# Shaping a nanobody against a halobacterial polyketide cyclase

The target is a Halobacteria protein of the polyketide cyclase / dehydrase and lipid transport family.

Target sequence: MHTVSSTRTIDTPVATVWNTIDDFGNVYRFHPDLEHSENINDAVTGEGAQRQCDFYDGGTIREEVVESVPEQRQVTNVFDLGSFPLKEMVGGFDLKPLDENSTEVTFTMSFVPKYGPVGWLMAKVMMNGQFRDIAEGILAGLDTHLQTGEVVGPDGNPEMEDAAPSARAA

Starting nanobody: QVQLQESGGGLVQPGGSLRLSCIASGRTVSRYPMGWFRQVPGKERTFVSGISSSGIRTYYVNSVKGRFTISRDRAKNTVYLQMNSLKPEDTAVYYCAATTLSFDETYWGQGTQVTVSS

Folding the sequences together gives this model.
Amino acid sequence: MHTVSSTRTIDTPVATVWNTIDDFGNVYRFHPDLEHSENINDAVTGEGAQRQCDFYDGGTIREEVVESVPEQRQVTNVFDLGSFPLKEMVGGFDLKPLDENSTEVTFTMSFVPKYGPVGWLMAKVMMNGQFRDIAEGILAGLDTHLQTGEVVGPDGNPEMEDAAPSARAA
Amino acid sequence: QVQLQESGGGLVQPGGSLRLSCIASGRTVSRYPMGWFRQVPGKERTFVSGISSSGIRTYYVNSVKGRFTISRDRAKNTVYLQMNSLKPEDTAVYYCAATTLSFDETYWGQGTQVTVSS
């Protein structure tokens, strides 16, 4: 079992941070590694809500909220890991209001790796560090999304909408 | 879809220095962990150094710690390996590598030769 976490202070009231996280199917709006996400069952928030997340590299996961304490904590279990070299993965947000306009947000990932072929040599060496980077990126994306209202792209910056075909108008 | 192009190899005397560069192309490659491997004839590729997608976390095999430094410039999609205090045993073909976020696929460059000899 490996656990990584990152903590960030976001200049946003805890209720607003929570409402963004609790909008479960729309995680792609702040998560810089996701191209798209959507709800996949009738529960769109709270315990039992399920989502699919589509990564820019073509990977896909499905996950379920297993704990939801409003304005305090959300825990998700990745029940369909797709092609990830993992046996288990659980993600969680913890929120701590610092004052009425500021929230300390911690994102934690816990996972059990698989052993695999040669391409997994980089994974064995670098997986914990890469997941810390992902956690840090998620929190930075959340902060940027909350400050700008824009969907966060793969570089962690707001996406610019141009004349190009758009599939993300939802 | 990710393509990697190494440069900066060459012939150098023991104790000398070289800087390898790896230019990556692909929309999401800035989010990939990257690294360097090396291969001597008749042997398998071995890990030399790695760098996380953010560039903050770096990794080295013990034999190069203190001599080699990996870095990246995410704006240029380029990874560097500064190799100082080179030894004859560092002679190899050096390959740039990148792995997907799912860790299920590794992309390789064509390799650049580093030769350390008197």
């Amino acid at each position: 079992m490996h656990t990584v976490s990152s903590t960030r202070t976001i200049d946003t009231p805890v209720a607003t941070v929570w409402n963004t996280i609790d909008d479960f199917g729309n995680v792609y709006r702040f998560h810089p590694d996701l191209e798209h996400s959507e709800n996949i069952n009738d529960a769109v928030t709270g315990e039992g809500a399920q989502r699919q997340c589509d990564f820019y590299d073509g990977g896909t996961i499905r996950e379920e909220v297993v704990e939801s304490v409003p304005e305090q904590r959300q825990v998700t279990n990745v029940f369909d890991l797709g092609s990830f070299p993992l046996k288990e993965m659980v993600g969680g947000f913890d929120l701590k209001p610092l004052d009425e306009n500021s929230t300390e947000v911690t994102f934690t990932m816990s996972f059990v790796p698989k052993y695999g072929p040669v391409g997994w040599l980089m994974a064995k060496v670098m997986m914990n560090g890469q997941f810390r980077d992902i956690a840090e990126g998620i929190l930075a994306g959340l902060d940027t999304h909350l400050q700008t209202g824009e969907v966060v792209g793969p570089d962690g910056n707001p996406e610019m909408e141009d004349a190009a075909p758009s599939a993300r108008a939802a | 879809q990710v393509q990697l192009q190494e440069s900066g190899g060459g012939l150098v005397q023991p104790g000398g220095s070289l800087r390898l560069s790896c230019i990556a192309s692909g929309r999401t490659v800035s989010r990939y962990p990257m690294g360097w491997f090396r291969q001597v004839p008749g042997k398998e590729r071995t890990f030399v150094s790695g760098i996380s997608s953010s560039g903050i976390r770096t990794y080295y095999v013990n034999s190069v710690k203190g001599r080699f430094t990996i870095s990246r410039d995410r704006a240029k999609n380029t990874v560097y390996l500064q190799m100082n205090s080179l030894k004859p045993e560092d002679t190899a073909v050096y390959y740039c590598a990148a792995t997907t976020l799912s860790f299920d696929e590794t992309y390789w460059g064509q390799g650049t030769q580093v030769t350390v000899s008197s």

The site combines a target helix, bearing M126, Q130 and D133, with loops around target D33, D57 and F84. The nanobody meets it with its three binding loops, CDR1 to CDR3, and some framework. Numbering is sequential along each chain and follows no antibody scheme.

Every structure and binding outcome here is computed rather than measured. Each variant is made from the best design so far, the parent, and compared with it.

## CDR3 and CDR2, from target D57 to the helix

The first variant carries L101I in CDR3, where leucine rests against target D33 and its backbone hydrogen-bonds to target D57. As a result of L101I, predicted affinity is neither gained nor lost. Isoleucine keeps both contacts, as seems reasonable for an equally large hydrophobic residue. The starting design remains the parent.

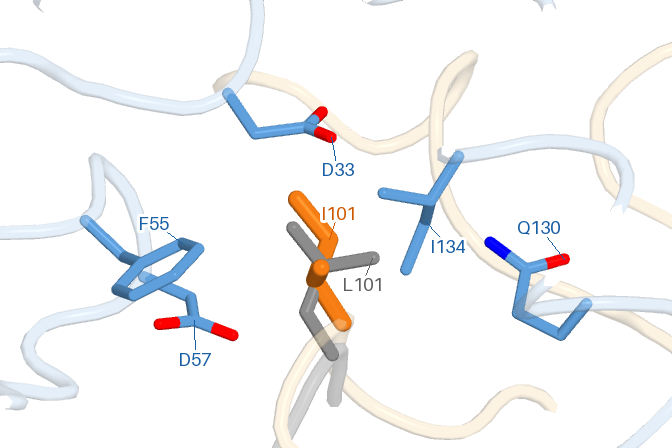
L101I, with the old side chain gray, the new one orange, and target D33, F55, D57, Q130 and I134 blue. These views use one predicted model apiece and draw its polar contacts as dashes; a bond that most other predictions lack is treated as absent in the text.

G50D replaces a CDR2 glycine that grazes target M126. With it, the binder is expected to bind less avidly. No reliable pose emerges, but a charged side chain may be hard to accommodate beside a nonpolar methionine.

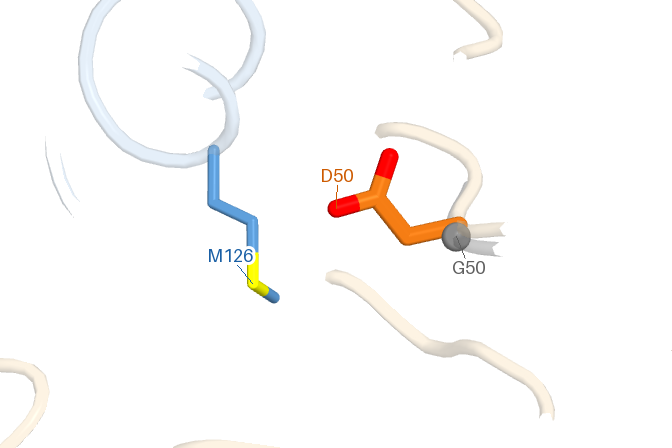
G50D beside target M126.

S53I comes with A97S. In CDR2, S53 hydrogen-bonds to target Q130 and D133 through both backbone and side chain, while A97 in CDR3 brushes target M122. The pair leaves the predicted hold looser. The pose is too uncertain to read; losing the hydroxyl at 53 is a plausible cost, though neither substitution is isolated.

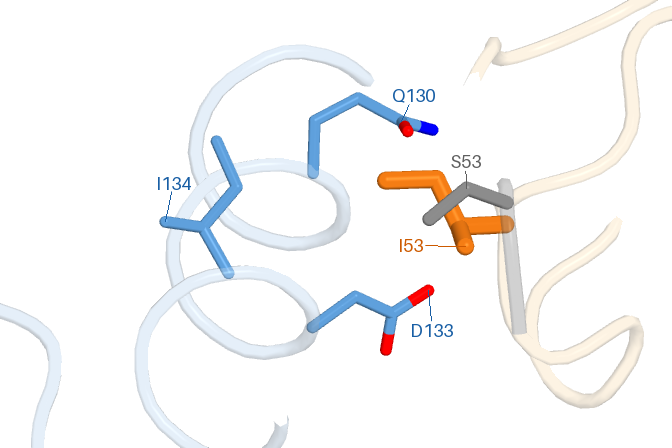
S53I near target Q130, D133 and I134.

Next, R57K joins L101I. The CDR2 arginine forms salt bridges with target D133 and E136 and touches G129 and the like-charged R132; L101 meets target D33 and D57. As a result of the pair, predicted affinity is gained, and both are carried forward.

K57 loses the salt bridges and stays near target R132, while I101 adds target F55 and I134. Since L101I alone changed little, lysine probably matters, perhaps by letting CDR3 settle against those hydrophobic residues.

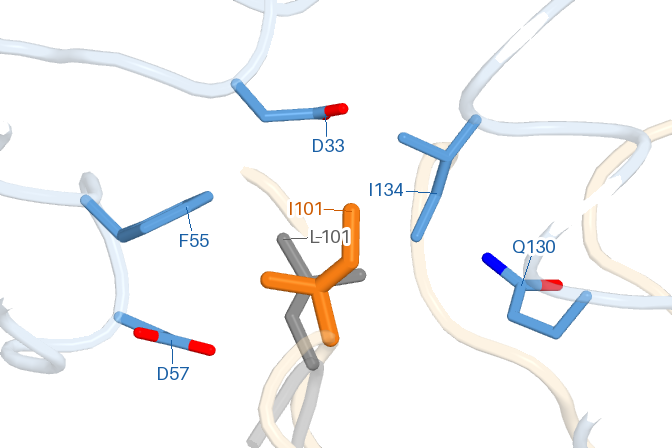
L101I among target D33, F55, D57, Q130 and I134.

S52T alters a CDR2 serine that hydrogen-bonds to target D133. With S52T, the model suggests, the binder may well bind more avidly, and this variant becomes the parent. Threonine keeps the bond and also nestles against target G129 and Q130, so its extra methyl probably fills a small space along the helix.

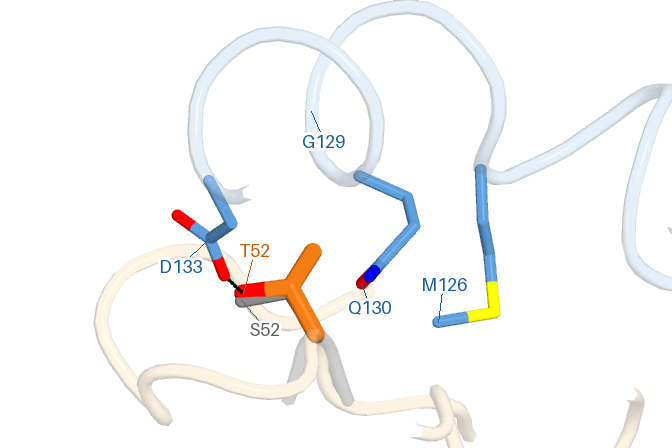
S52T against target M126, G129, Q130 and D133.

## The target loops facing CDR1 and CDR3

D104N changes a CDR3 aspartate that touches and hydrogen-bonds to target S83, close to the negative charge of target D57. It leaves the modelled hold tighter and is kept. Asparagine hydrogen-bonds to the backbone of target D57, and binder S102 and F103 gain aromatic neighbors. Relief of charge repulsion is the likely benefit.

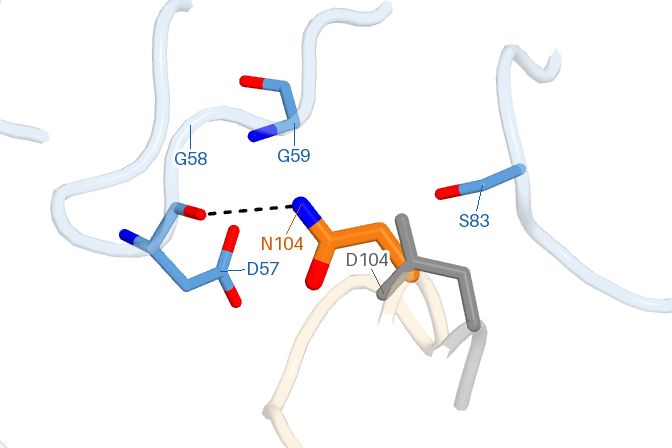
D104N beside target D57, G58, G59 and S83.

T28M, R31L and I56N arrive together. In CDR1, T28 touches target Y56 and P154, and R31 makes a salt bridge to target D33 and a backbone hydrogen bond to Q130. In CDR2, I56 skims target E136. As a result of the three, a great deal of predicted affinity is lost.

M28 and L31 both lie against target Y56 and P154, and N56 remains peripheral. The missing salt bridge to target D33 is a reasonable suspect, but binder S53 also loses a backbone bond, and the blame cannot be divided.

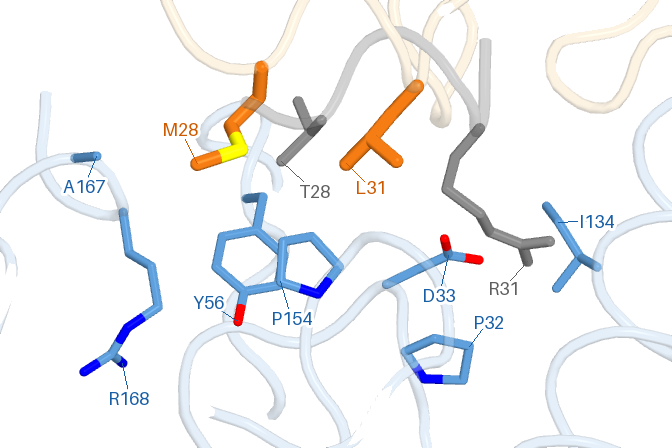
R31L and T28M near target P32, D33, Y56 and P154.

I51M is paired with S102K. I51 in CDR2 hardly reaches target M126, whereas S102 in CDR3 sits against target F55 and F84 and hydrogen-bonds to target D57 and S83. With these substitutions, the binder is predicted to bind far less avidly.

M51 stays marginal. K102 still meets the aromatic rings but loses the hydrogen bonds, and binder I101 and N104 lose theirs to target D57. A long lysine may disrupt a network built around a small hydroxyl, although it is not tested alone.

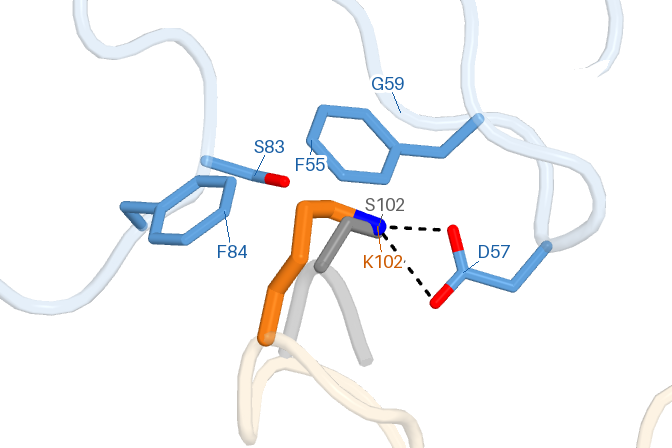
S102K among target F55, D57, G59, S83 and F84.

## Along the target helix

I56R replaces the CDR2 isoleucine that skims target E136. It leaves the computed hold about as it was, and the parent stays. Arginine does form a salt bridge with E136, but at the edge of an interface such a pair may barely repay the cost of displacing water.

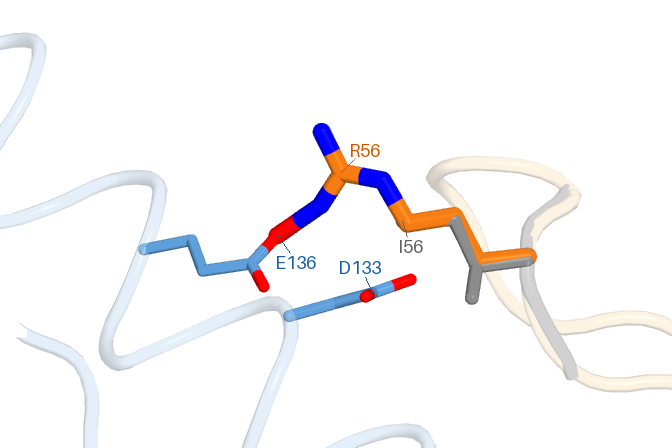
I56R near target D133 and E136.

P33L and T106Y change a CDR1 proline resting on target Q130 and a CDR3 threonine just within reach of target W120. As a result, predicted affinity falls sharply. L33 adds target M122 and M126, and Y106 meets target G119 and W120, so the contacts do not explain the loss. Proline may have been supporting the loop's shape.

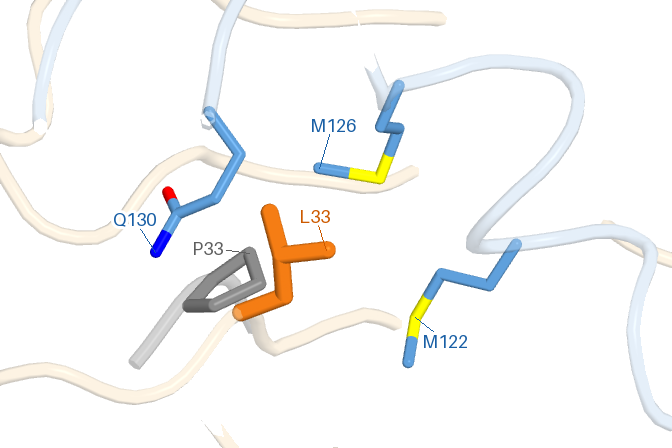
P33L beside target M122, M126 and Q130.

G50R and Y59F both lie in CDR2, where glycine grazes target M126 and tyrosine covers V125 and M126. With the pair, the binder is expected to bind less avidly. F59 keeps its contacts and R50 presses on target M126, but binder F37 and F103 lose target L121 and A123, respectively. Together with G50D, this suggests little room at position 50, though Y59F may contribute.

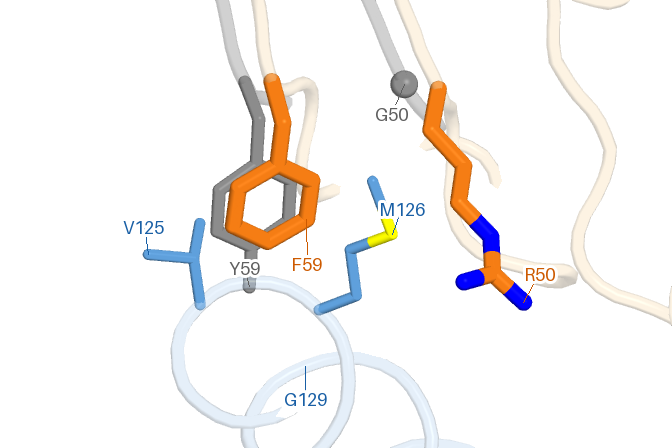
Y59F and G50R against target V125, M126 and G129.

## CDR3 packing and the CDR2 contacts

F103Q replaces a CDR3 ring surrounded by target F84, P85, W120, A123 and F131. It leaves the predicted hold essentially unchanged and is not kept. Of those partners, glutamine retains only P85, which suggests that the ring contributes less than its hydrophobic surroundings imply.

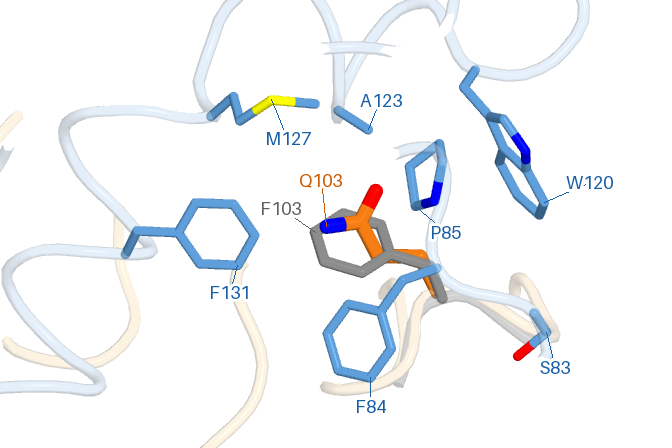
F103Q with target F84, P85, W120, A123 and F131.

S53G removes the CDR2 side chain that hydrogen-bonds to target Q130 and D133. As a result, computed affinity is lost. The backbone bonds survive, but the hydroxyl's are gone and CDR3 contacts shift. Since the isoleucine variant also fared worse, position 53 appears to need a small hydrogen-bonding side chain.

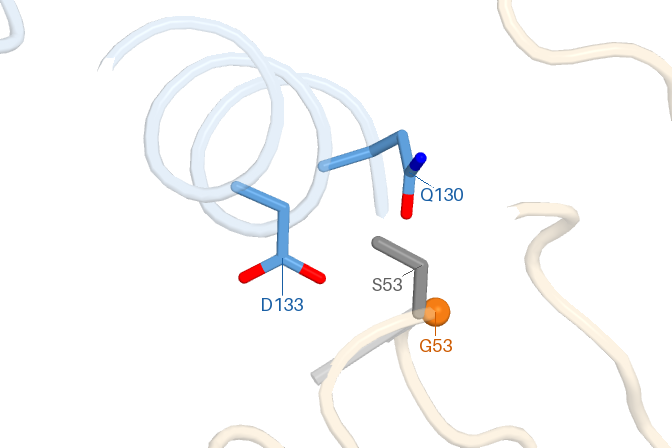
S53G beside target Q130 and D133.

I101P changes the CDR3 residue that touches target D33, F55 and I134 and bonds through its backbone to target D57. With proline there, the modelled binder may well bind less avidly. P101 merely rests against target D57. Proline has no backbone NH and less reach, which could explain losing both the bond and the packing.

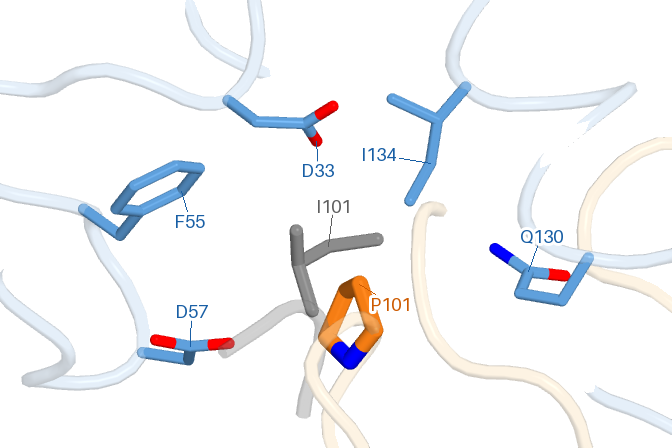
I101P among target D33, F55, D57, Q130 and I134.

N104K replaces the CDR3 asparagine bonded to the backbone of target D57. It leaves the predicted hold much as it was, so asparagine stays. Lysine lies along target G58, G59 and S83, with a backbone hydrogen bond to S83. This fits the idea that avoiding a negative charge here matters more than any particular bond.

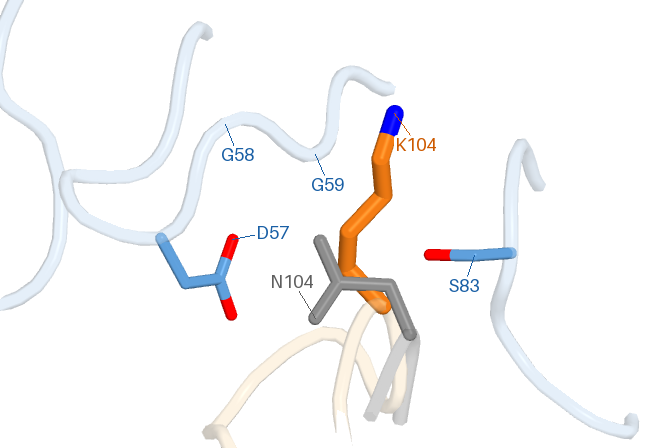
N104K near target D57, G58, G59 and S83.

Y32M, I101T and F103Y are tried together. Y32 in CDR1 brushes target D57, I101 meets target D33, F55, D57 and I134, and F103 occupies the patch around target P85. As a result of the three, predicted affinity drops.

M32 has no lasting contact, T101 loses target I134, and Y103 loses target F84 and W120. A more polar residue at 101 may be the cost, but this variant cannot separate the effects.

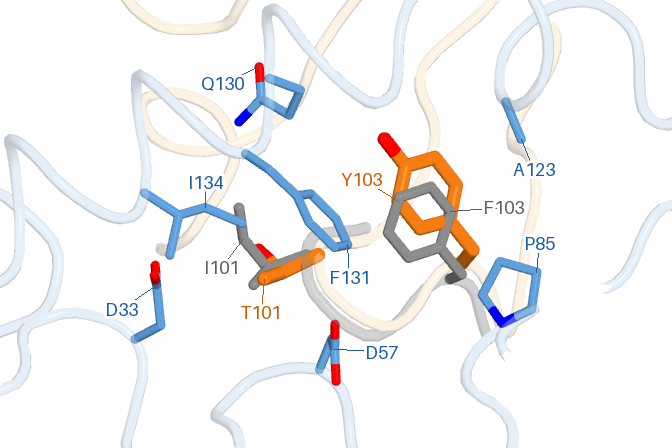
F103Y and I101T with target D33, D57, P85, A123, F131 and I134.

Another variant combines Y32M, T100S and F103Q. Y32 brushes target D57, T100 in CDR3 rests against it, and F103 sits in the hydrophobic patch. With this combination, the binder is predicted to bind more avidly, and all three are carried forward.

S100 adds a hydrogen bond to target D57, Q103 turns to target D57 and G58, and M32 stays marginal. Binder I101 leaves target D33 and F55 for F84, P85 and F131, former partners of the ring. The gain may come from this rearrangement of CDR3, and no single substitution can claim it.

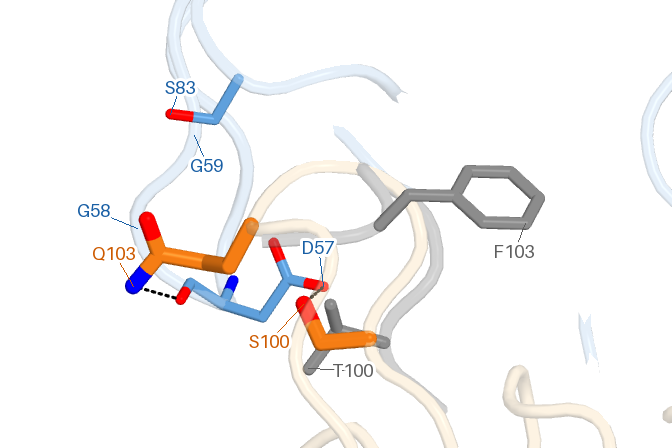
F103Q and T100S near target D57, G58, G59 and S83, with the old binder laid onto the new pose.

I56P puts proline in place of the CDR2 isoleucine skimming target E136. It leaves the predicted hold looser than the parent's. P56 only grazes target D133, while binder K57 moves against target G129 and near the positive R132. Since arginine was tolerated at 56, a constrained backbone is a plausible cause.

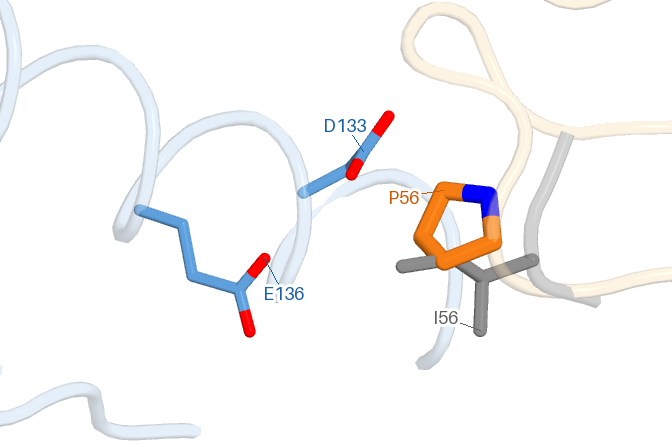
I56P near target D133 and E136.

## The whole interface

The best design carries Y32M, S52T, R57K, T100S, L101I, F103Q and D104N. It is predicted to bind far better than the starting nanobody, with a confidently modelled interface.

Final sequence: QVQLQESGGGLVQPGGSLRLSCIASGRTVSRMPMGWFRQVPGKERTFVSGITSSGIKTYYVNSVKGRFTISRDRAKNTVYLQMNSLKPEDTAVYYCAATSISQNETYWGQGTQVTVSS

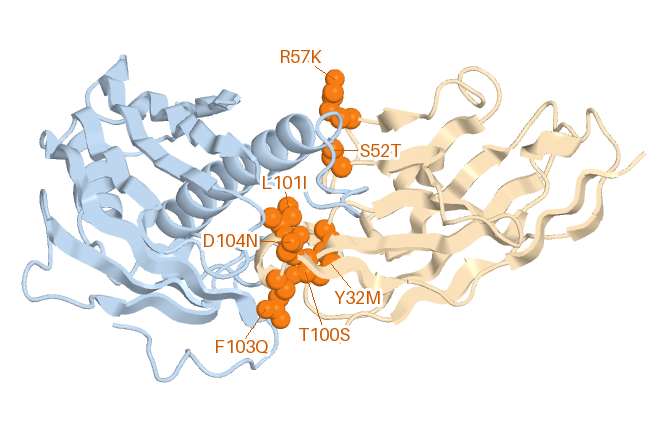
The final complex, with the target pale blue, the binder pale orange, and side chains that differ from the start as orange spheres.

Against target Q130 and D133, the predictions favor small hydroxyl-bearing residues in CDR2: threonine at 52 and serine at 53, with S54 adding hydrogen bonds. Binder Y59 covers the nonpolar V125 and M126 of the target. In CDR1, they favor retaining R31 opposite target D33 and P33 against target Q130, although both were changed only in combinations.

In CDR3, the favored arrangement has serines at 100 and 102 bonding to target D57, a hydrophobic isoleucine at 101 reaching target F84, P85 and F131, and a neutral or positive residue at 104. Position 103 need not be aromatic.

The predictions argue against an acid at binder position 104, proline at 56 or 101, and losing the hydroxyl at 53. Charged or bulky residues at 50 and 102 also look unfavorable, with less certainty where substitutions came together. Overall, compact side chains that preserve the hydrogen bonds to target D57, Q130 and D133 are expected to serve better than larger ones that simply touch more surface.